# Nanobody mutants against an archaeal YbjN domain-containing protein

The target is a YbjN domain-containing protein from Archaea, and the binder is a 115-residue nanobody.

Target sequence: MIEMFGRKKTVGRSSESVYSDVTKALTSKGIKFNESDAEKNTVYTTFEGDDFPVKLAITVDDELPVLCFNSLLDFQAPPNSYKEILDGLNLINSNLHFGAFILDPENGRVVFRYHFLFAEYVPSKDMILALTKMVVDIVGENDGDIKKLIPEHRFNDPMFG

Starting nanobody: QVQLVESGGALVQPGGSLRLSCAASGFTGNPLELRWYRQAPGKEREWVAGMDAFGLSTSYEDSVKGRFTISRDDARNTVYLQMNSLKPEDTAVYYCNVKARGDYWGQGTQVTVSS

Modelled complex:
Amino acid sequence: MIEMFGRKKTVGRSSESVYSDVTKALTSKGIKFNESDAEKNTVYTTFEGDDFPVKLAITVDDELPVLCFNSLLDFQAPPNSYKEILDGLNLINSNLHFGAFILDPENGRVVFRYHFLFAEYVPSKDMILALTKMVVDIVGENDGDIKKLIPEHRFNDPMFG
Amino acid sequence: QVQLVESGGALVQPGGSLRLSCAASGFTGNPLELRWYRQAPGKEREWVAGMDAFGLSTSYEDSVKGRFTISRDDARNTVYLQMNSLKPEDTAVYYCNVKARGDYWGQGTQVTVSS
């Protein structure tokens, strides 16, 4: 039990050990992933979605007992469409059981974000796989609809037109 | 290039068993779902069984539940369909399919159930 905001050295297993469990879970099912940022306890993996590839980063936080899922959607919203996107994301998010789609106002990108708190009980291989599937499914089921929140003419519209 | 190759189709007697295999290669992203379909002469292609790529769920068409089992070799990129208690109604060309942005299909393997 224990500090959820303290350094990992005072709680449970190390983040590197949990990272190893994540890579073992993915490997056990033949899921391909990239470890270019392993020193940050991060794997990158891509799944084939219906509308877009689902690009996913799974990170074991180095301070909190949290497994972080982030999926960056493969399009960028023009600033003059932010109201439509924010309104649509609020509606989509209100129907989600887990996680949220977040618009980054600095770059117009939408990220799906879900953080799983595990505290003392490091998630099992099956739990890691179930969480991963859940995130991939949510993103794949909604990314096309989110793109449609931006009228096509806005992608071609001059900044002041 | 994505390739799906089915094998294992044969002529069997009613009540017999067969195991179909599908070797998959060439994917750049991870597939989400692995499926078997079949097409009997004069009929439309119908879904038979599916499994998610995470090994967490499987599903079956009602007429094959309890007789057919979809599985995957985690160490190999191969999908199987174990077919037990075969009936003449199971006679069809069987296709493996990977759901992705553009659905990938194999060439099919013939299963014939006849006395």
């Amino acid at each position: 039990m224990i500090e959820m905001f303290g350094r990992k050295k005072t709680v449970g297993r190390s983040s590197e050990s949990v990272y190893s469990d994540v890579t073992k879970a993915l490997t056990s099912k033949g899921i391909k992933f990239n470890e270019s940022d392993a020193e940050k306890n991060t794997v990158y993996t891509t799944f084939e979605g219906d509308d877009f590839p689902v690009k996913l980063a799974i990170t074991v936080d180095d301070e909190l007992p949290v497994l972080c899922f982030n999926s960056l959607l493969d399009f960028q919203a023009p600033p003059n469409s932010y109201k439509e996107i924010l309104d649509g994301l609020n509606l989509i998010n209100s129907n989600l059981h887990f996680g949220a789609f977040i618009l980054d106002p600095e770059n117009g990108r939408v990220v799906f974000r879900y953080h799983f708190l595990f505290a003392e009980y490091v998630p099992s291989k099956d739990m890691i796989l179930a969480l991963t599937k859940m995130v991939v499914d949510i993103v794949g089921e909604n990314d096309g609809d989110i793109k449609k929140l931006i009228p096509e003419h806005r992608f071609n519209d001059p900044m002041f037109g | 290039q994505v390739q799906l190759v089915e094998s294992g189709g044969a002529l069997v007697q009613p009540g017999g068993s067969l195991r179909l295999s599908c070797a998959a290669s060439g994917f750049t992203g991870n597939p989400l779902e692995l499926r078997w379909y079949r097409q009997a002469p004069g009929k439309e292609r119908e879904w038979v069984a599916g499994m998610d790529a995470f090994g967490l769920s499987t599903s079956y068409e009602d007429s094959v539940k309890g007789r057919f089992t979809i599985s995957r070799d985690d160490a190999r990129n191969t999908v199987y369909l174990q077919m037990n208690s075969l009936k003449p109604e199971d006679t069809a060309v069987y296709y493996c399919n990977v759901k992705a942005r553009g659905d990938y299909w194999g060439q099919g393997t013939q299963v014939t159930v006849s006395s």

The site combines a strand (Thr45 to Phe47), an acidic loop (Glu48 to Pro53), the stretch from Ser28 to Lys32, and a helix bearing Leu129, Ala130, Thr132, Lys133 and Val136. Numbering is sequential along each chain and follows no antibody scheme.

All structures and binding effects here come from prediction, not laboratory measurement. Each mutant is built on the best design so far, called the template, and compared with it.

## 1. N30W+F54Q

Applied to the template, N30W+F54Q strongly disfavors predicted binding. In the template, CDR1 Asn30 hydrogen-bonds to the target's Thr45 and to the backbone of Lys32 and Thr46. CDR2 Phe54 rests against the target's Ile31, Phe47, Thr132 and Lys133. The mutant cannot be placed reliably. Tryptophan may crowd a tight polar site while glutamine covers a nonpolar one poorly, but their effects cannot be separated.

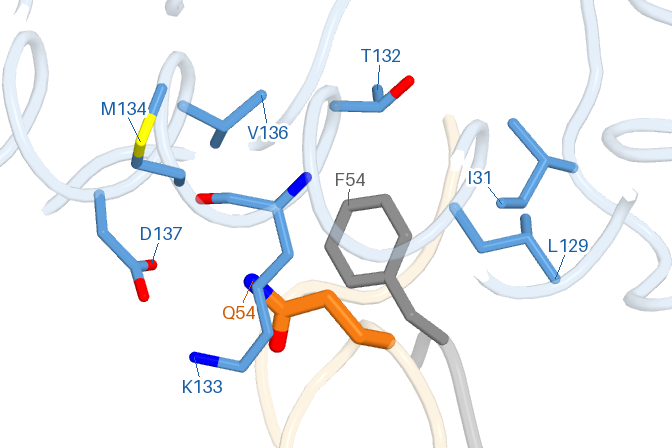
F54Q, laid onto the earlier pose near target Ile31, Leu129, Thr132 and Lys133, with the old side chain gray, the new one orange and target residues blue. Throughout, dashed lines are the polar contacts of just the one model drawn; the text counts only contacts that most of the models share.

## 2. L34Y

Swap in L34Y and the nanobody ends up a stronger binder in the model. Neither leucine nor tyrosine at this CDR1 position touches the target consistently, although binder Phe54 gains contact with the target's Leu129. The benefit may be indirect, through loop support, but the contacts do not establish a cause. L34Y enters the template.

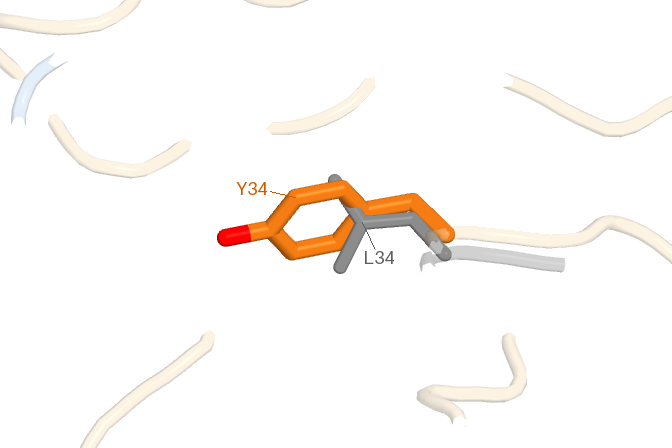
L34Y, with no target residue close enough to be drawn.

## 3. F27D+N30S

Due to F27D+N30S, the predicted interaction is severely undermined. In CDR1, Phe27 only grazes the target's Glu48, whereas Asn30 is closely bonded to the strand. The mutant has no dependable pose. Serine may be too short to reproduce the asparagine's hydrogen bonds, and aspartate brings a negative charge toward Glu48. Either could contribute.

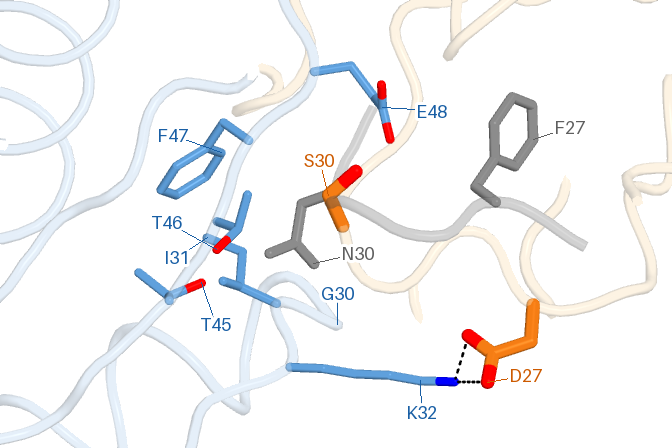
N30S and F27D near target Lys32, Thr45, Thr46, Phe47 and Glu48.

## 4. D52Y+A100V

The predicted affinity of D52Y+A100V is far lower than the template's. CDR2 Asp52 originally lies against the target's Lys133, and CDR3 Ala100 against its Glu48. No convincing complex emerges for the mutant. Plausibly, the pair removes a favorable charge beside the lysine and adds bulk where little room exists.

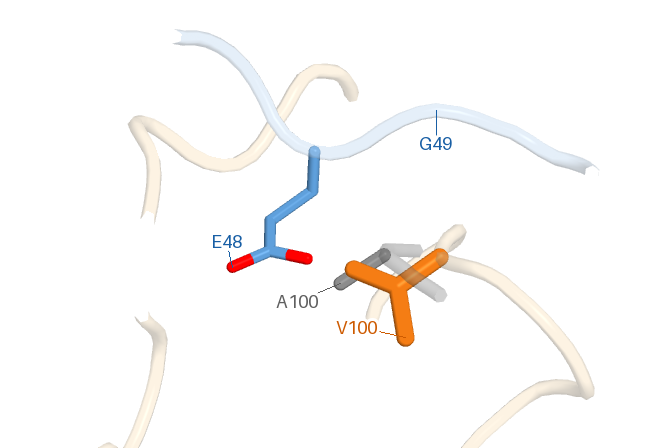
A100V beside target Glu48 and Gly49.

## 5. F54K

On its own, F54K strongly disfavors computed binding. The template's Phe54 spans the target's Ile31, Phe47, Leu129, Thr132 and Lys133, whereas the lysine mutant finds no reliable position on the target. This single swap isolates the importance of position 54. The patch probably needs a broad nonpolar ring, which neither lysine nor the earlier glutamine supplies, and Lys133 may also repel the new charge.

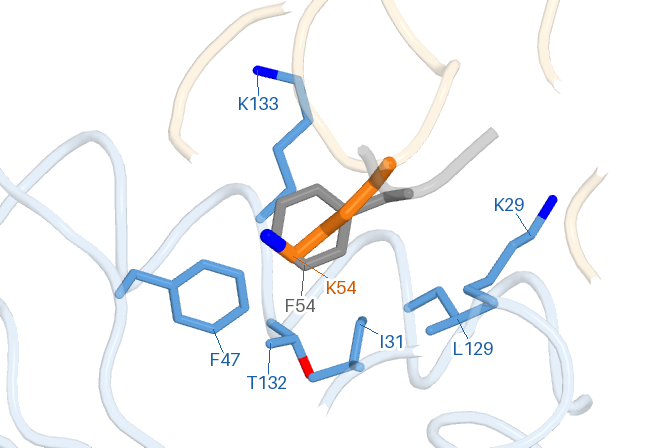
F54K among target Ile31, Phe47, Leu129, Thr132 and Lys133.

## 6. F27L+L56E

With F27L+L56E, the nanobody is expected to be a much weaker binder. CDR2 Leu56 covers Leu129, Ala130 and Lys133 on the target helix, but glutamate merely brushes Lys133. Binder Asp52 also loses its contact with that lysine, and Leu27 lacks the faint touch of Phe27 on the target's Glu48. Lost nonpolar cover of the helix is a likely cause, though F27L may also disturb CDR1.

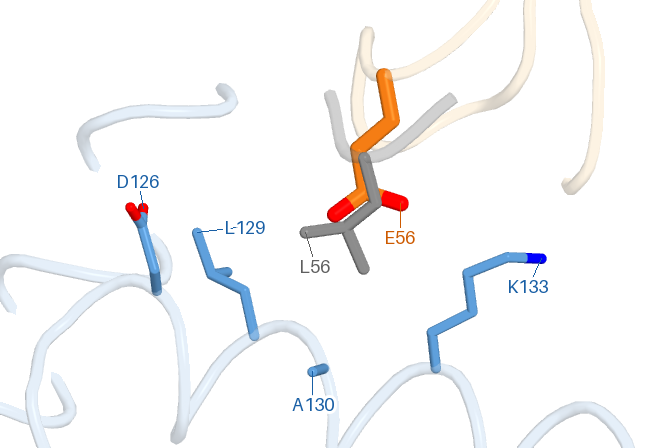
L56E facing target Asp126, Leu129, Ala130 and Lys133.

## 7. P31R

Due to P31R, the modelled interaction is weakened. CDR1 Pro31 lightly touches the target's Phe47 and Glu48, while arginine keeps only the marginal contact with Phe47 and forms no salt bridge. So small a change explains little. Proline may help by stiffening the loop next to binder Asn30.

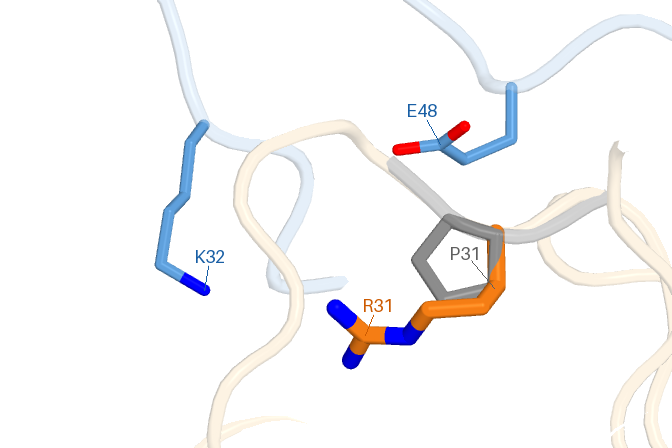
P31R near target Lys32 and Glu48.

## 8. G29R+R101V

Compared with the template, G29R+R101V has higher predicted affinity. CDR1 Gly29 offers only a backbone hydrogen bond to the target's Glu48. Arginine instead forms a salt bridge with Glu48 and lies along Thr46 and Pro53. In CDR3, Arg101 touches the target's Gly49 and Pro53, whereas valine contacts Asp51 and pairs backbone to backbone with Gly49.

Elsewhere, binder Leu32 gains contact with the target's Val136, and binder Thr28 loses a backbone bond to Glu48. The acidic loop seems better served by an arginine from CDR1, although neither swap is tested alone. Both join L34Y in the template.

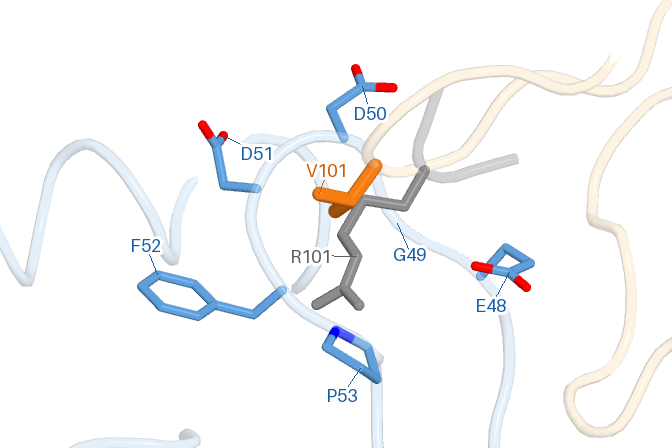
R101V along the target loop from Glu48 to Pro53.

## 9. N30M+L32M

Applied to the template, N30M+L32M is predicted to disfavor binding heavily. In CDR1, Met30 retains backbone pairing with the target's Thr46 and Glu48, but loses the asparagine's other hydrogen bonds to Thr45, Lys32 and Thr46. Met32 still touches the target's Phe47 and Val136 but no longer Glu48. Together with the tryptophan and serine mutants, this suggests a specific need for the asparagine amide, though each includes a second swap.

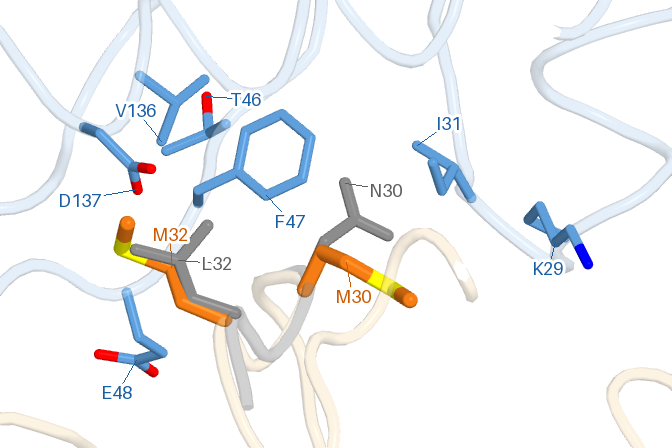
N30M and L32M near target Ile31, Thr46, Phe47, Glu48 and Val136.

## 10. F54I+A100L

Swap in F54I+A100L and the computed result is a much weaker binder. Ile54 keeps most of the phenylalanine's partners but misses the target's Ile31. Leu100 still meets the target's Glu48, yet neighboring binder Val101 loses its hold on Gly49 and Asp51. Hydrophobicity without the ring's reach may be insufficient at 54, and extra bulk at 100 may displace CDR3.

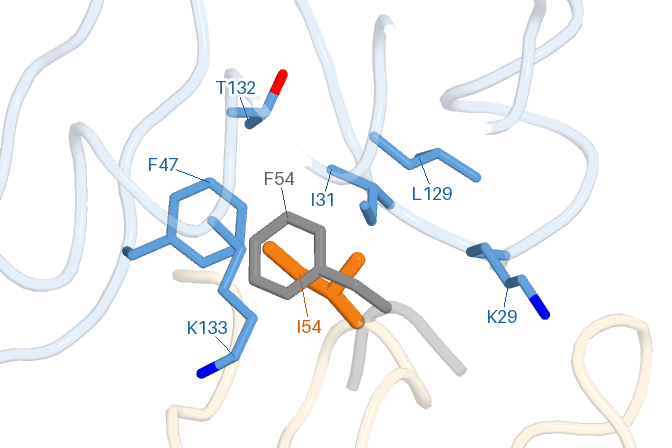
F54I among target Ile31, Phe47, Leu129, Thr132 and Lys133.

## 11. R29M+D52L+G55L+V101S

Due to R29M+D52L+G55L+V101S, the predicted interaction is badly undermined. The swaps remove the charge of Arg29 at the target's Glu48 and that of Asp52 beside its Lys133. They also replace Val101 at the acidic loop and enlarge CDR2 Gly55, which skims the target's Lys29. Lost charge pairing is a plausible factor, but with no trustworthy pose, no single swap can be blamed.

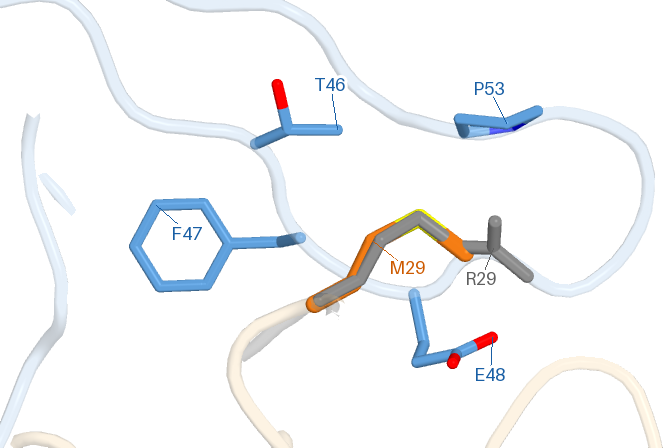
R29M beside target Thr46, Phe47, Glu48 and Pro53.

## 12. A53V+L56M

The modelled affinity of A53V+L56M is about the same as the template's. In CDR2, Val53 settles against the target's Ile31, which alanine scarcely reaches. Met56 adds Leu129 to the Ala130 and Lys133 contacts that leucine now makes. Binder Asp52 forms a salt bridge with Lys133, and binder Lys99 meets the target's Asp50. These additions bring no clear gain, so the template stays unchanged.

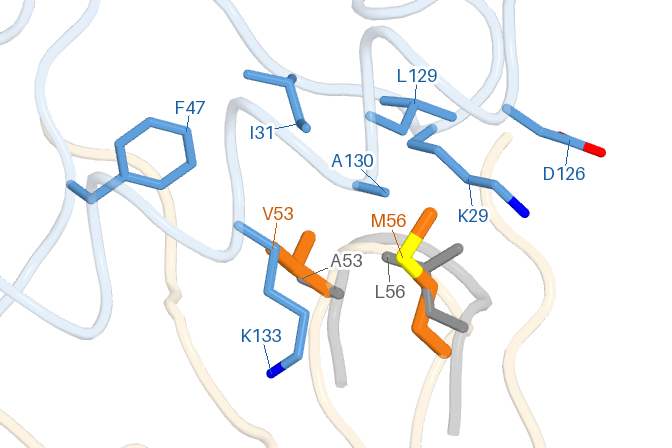
L56M and A53V near target Ile31, Leu129, Ala130 and Lys133.

## 13. R29G+S57F+K99Y+V101R

In the template background, R29G+S57F+K99Y+V101R disfavors predicted binding. Positions 29 and 101 revert to their starting residues, giving up the salt bridge to the target's Glu48 and the backbone bond to Gly49. Binder Leu32 also leaves the target's Val136.

New contacts do form. Arg101 lies along the acidic loop and bonds to the Glu48 backbone, CDR3 Tyr99 hydrogen-bonds to the target's Asp50, and CDR2 Phe57 rests on its Lys133. They apparently fail to compensate, which fits the value of Arg29 and Val101 as a pair.

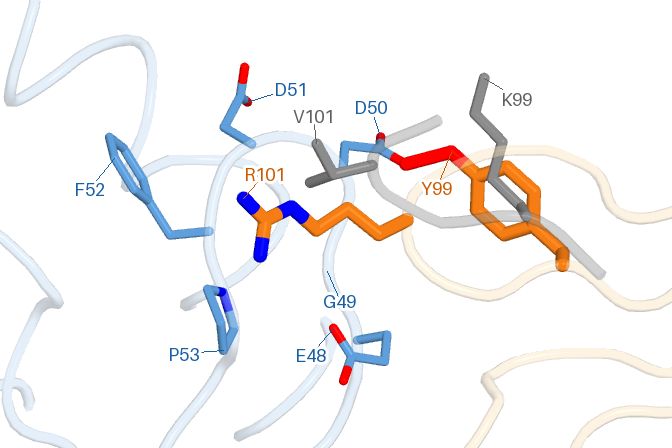
V101R and K99Y beside target Glu48, Gly49, Asp50 and Pro53.

## 14. T28S+L56M

With T28S+L56M, the nanobody is expected to bind much like the template. CDR1 position 28 makes no lasting target contact as threonine or serine. Met56 again extends to the target's Leu129, suggesting that methionine is an acceptable substitute for leucine on this helix. The template is retained.

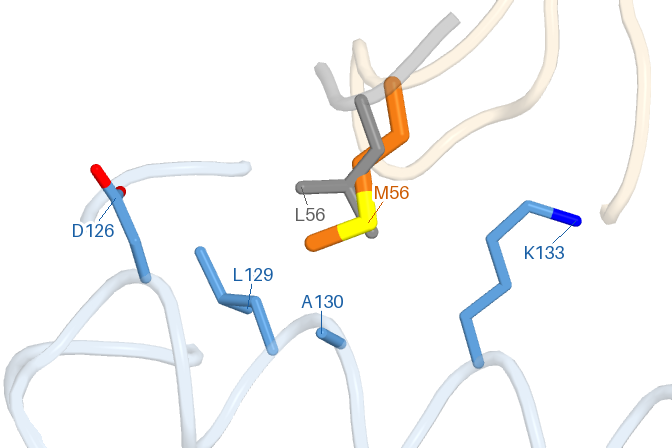
L56M facing target Leu129, Ala130 and Lys133.

## 15. L56I+S57G

Under L56I+S57G, the computed interaction is essentially undisturbed. Ile56 preserves the contacts with the target's Ala130 and Lys133, while Gly57 gives up only a faint touch on Lys133. Salt bridges appear from binder Asp52 to Lys133 and from binder Lys99 to the target's Asp50, without evident benefit. Position 56 seems tolerant of similarly sized nonpolar residues. Neither swap is kept.

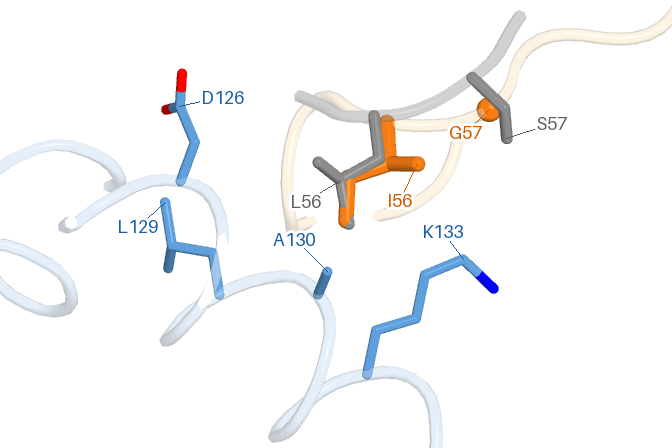
L56I and S57G near target Leu129, Ala130 and Lys133.

## 16. T28S+A53V+L56M+G102R

The predicted affinity of T28S+A53V+L56M+G102R is higher than the template's. Val53 and Met56 again reach the target's Ile31 and Leu129, respectively. Binder Asp52 forms its salt bridge with Lys133, Lys99 meets the target's Asp50, and Val101 gains contact with the target's Phe52.

Neither Ser28 nor CDR3 Arg102 touches the target consistently. G102R is the only swap absent from the earlier neutral mutants, and it might steady CDR3 or complement the acidic loop from a distance. It is not isolated, however, so the gain belongs to the combination. All four swaps are kept.

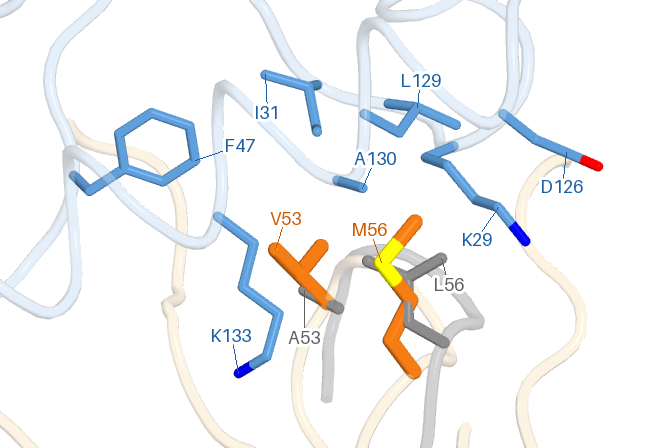
L56M and A53V near target Ile31, Phe47, Leu129, Ala130 and Lys133.

## Best design and target preferences

The best design carries T28S+G29R+L34Y+A53V+L56M+R101V+G102R. It is predicted to bind far better than the starting nanobody, with a confidently modelled interface.

Final nanobody: QVQLVESGGALVQPGGSLRLSCAASGFSRNPLEYRWYRQAPGKEREWVAGMDVFGMSTSYEDSVKGRFTISRDDARNTVYLQMNSLKPEDTAVYYCNVKAVRDYWGQGTQVTVSS

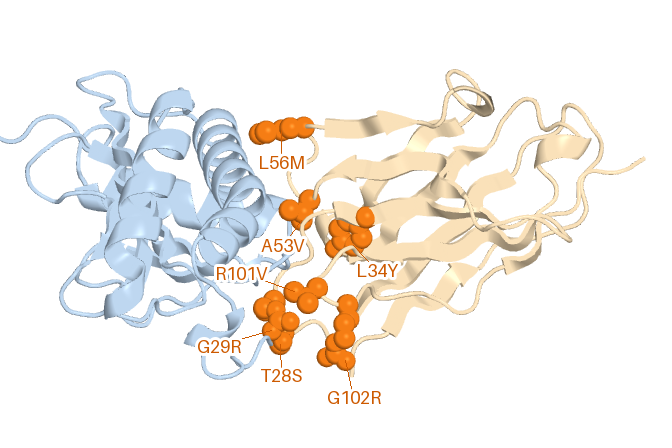
The final complex, with the target pale blue, the binder pale orange and side chains that differ from the start as orange spheres.

The predictions favor a binder with Asn30 bonded to the target's strand and an aromatic Phe54 spanning the patch between Ile31, Phe47 and the helix. On that helix, they favor leucine, isoleucine or methionine at binder position 56, with Asp52 beside the target's Lys133. At the acidic loop, they favor Arg29 against Glu48 together with Val101 along the backbone, and a small Ala100. Binder Pro31 and Tyr34 appear to help indirectly.

The predictions argue against lysine at 54 and arginine at 31. Less certainly, because the swaps come in combination, they argue against other replacements of Phe54, loss of Asn30 or Asp52, glutamate at 56 and added bulk at 100.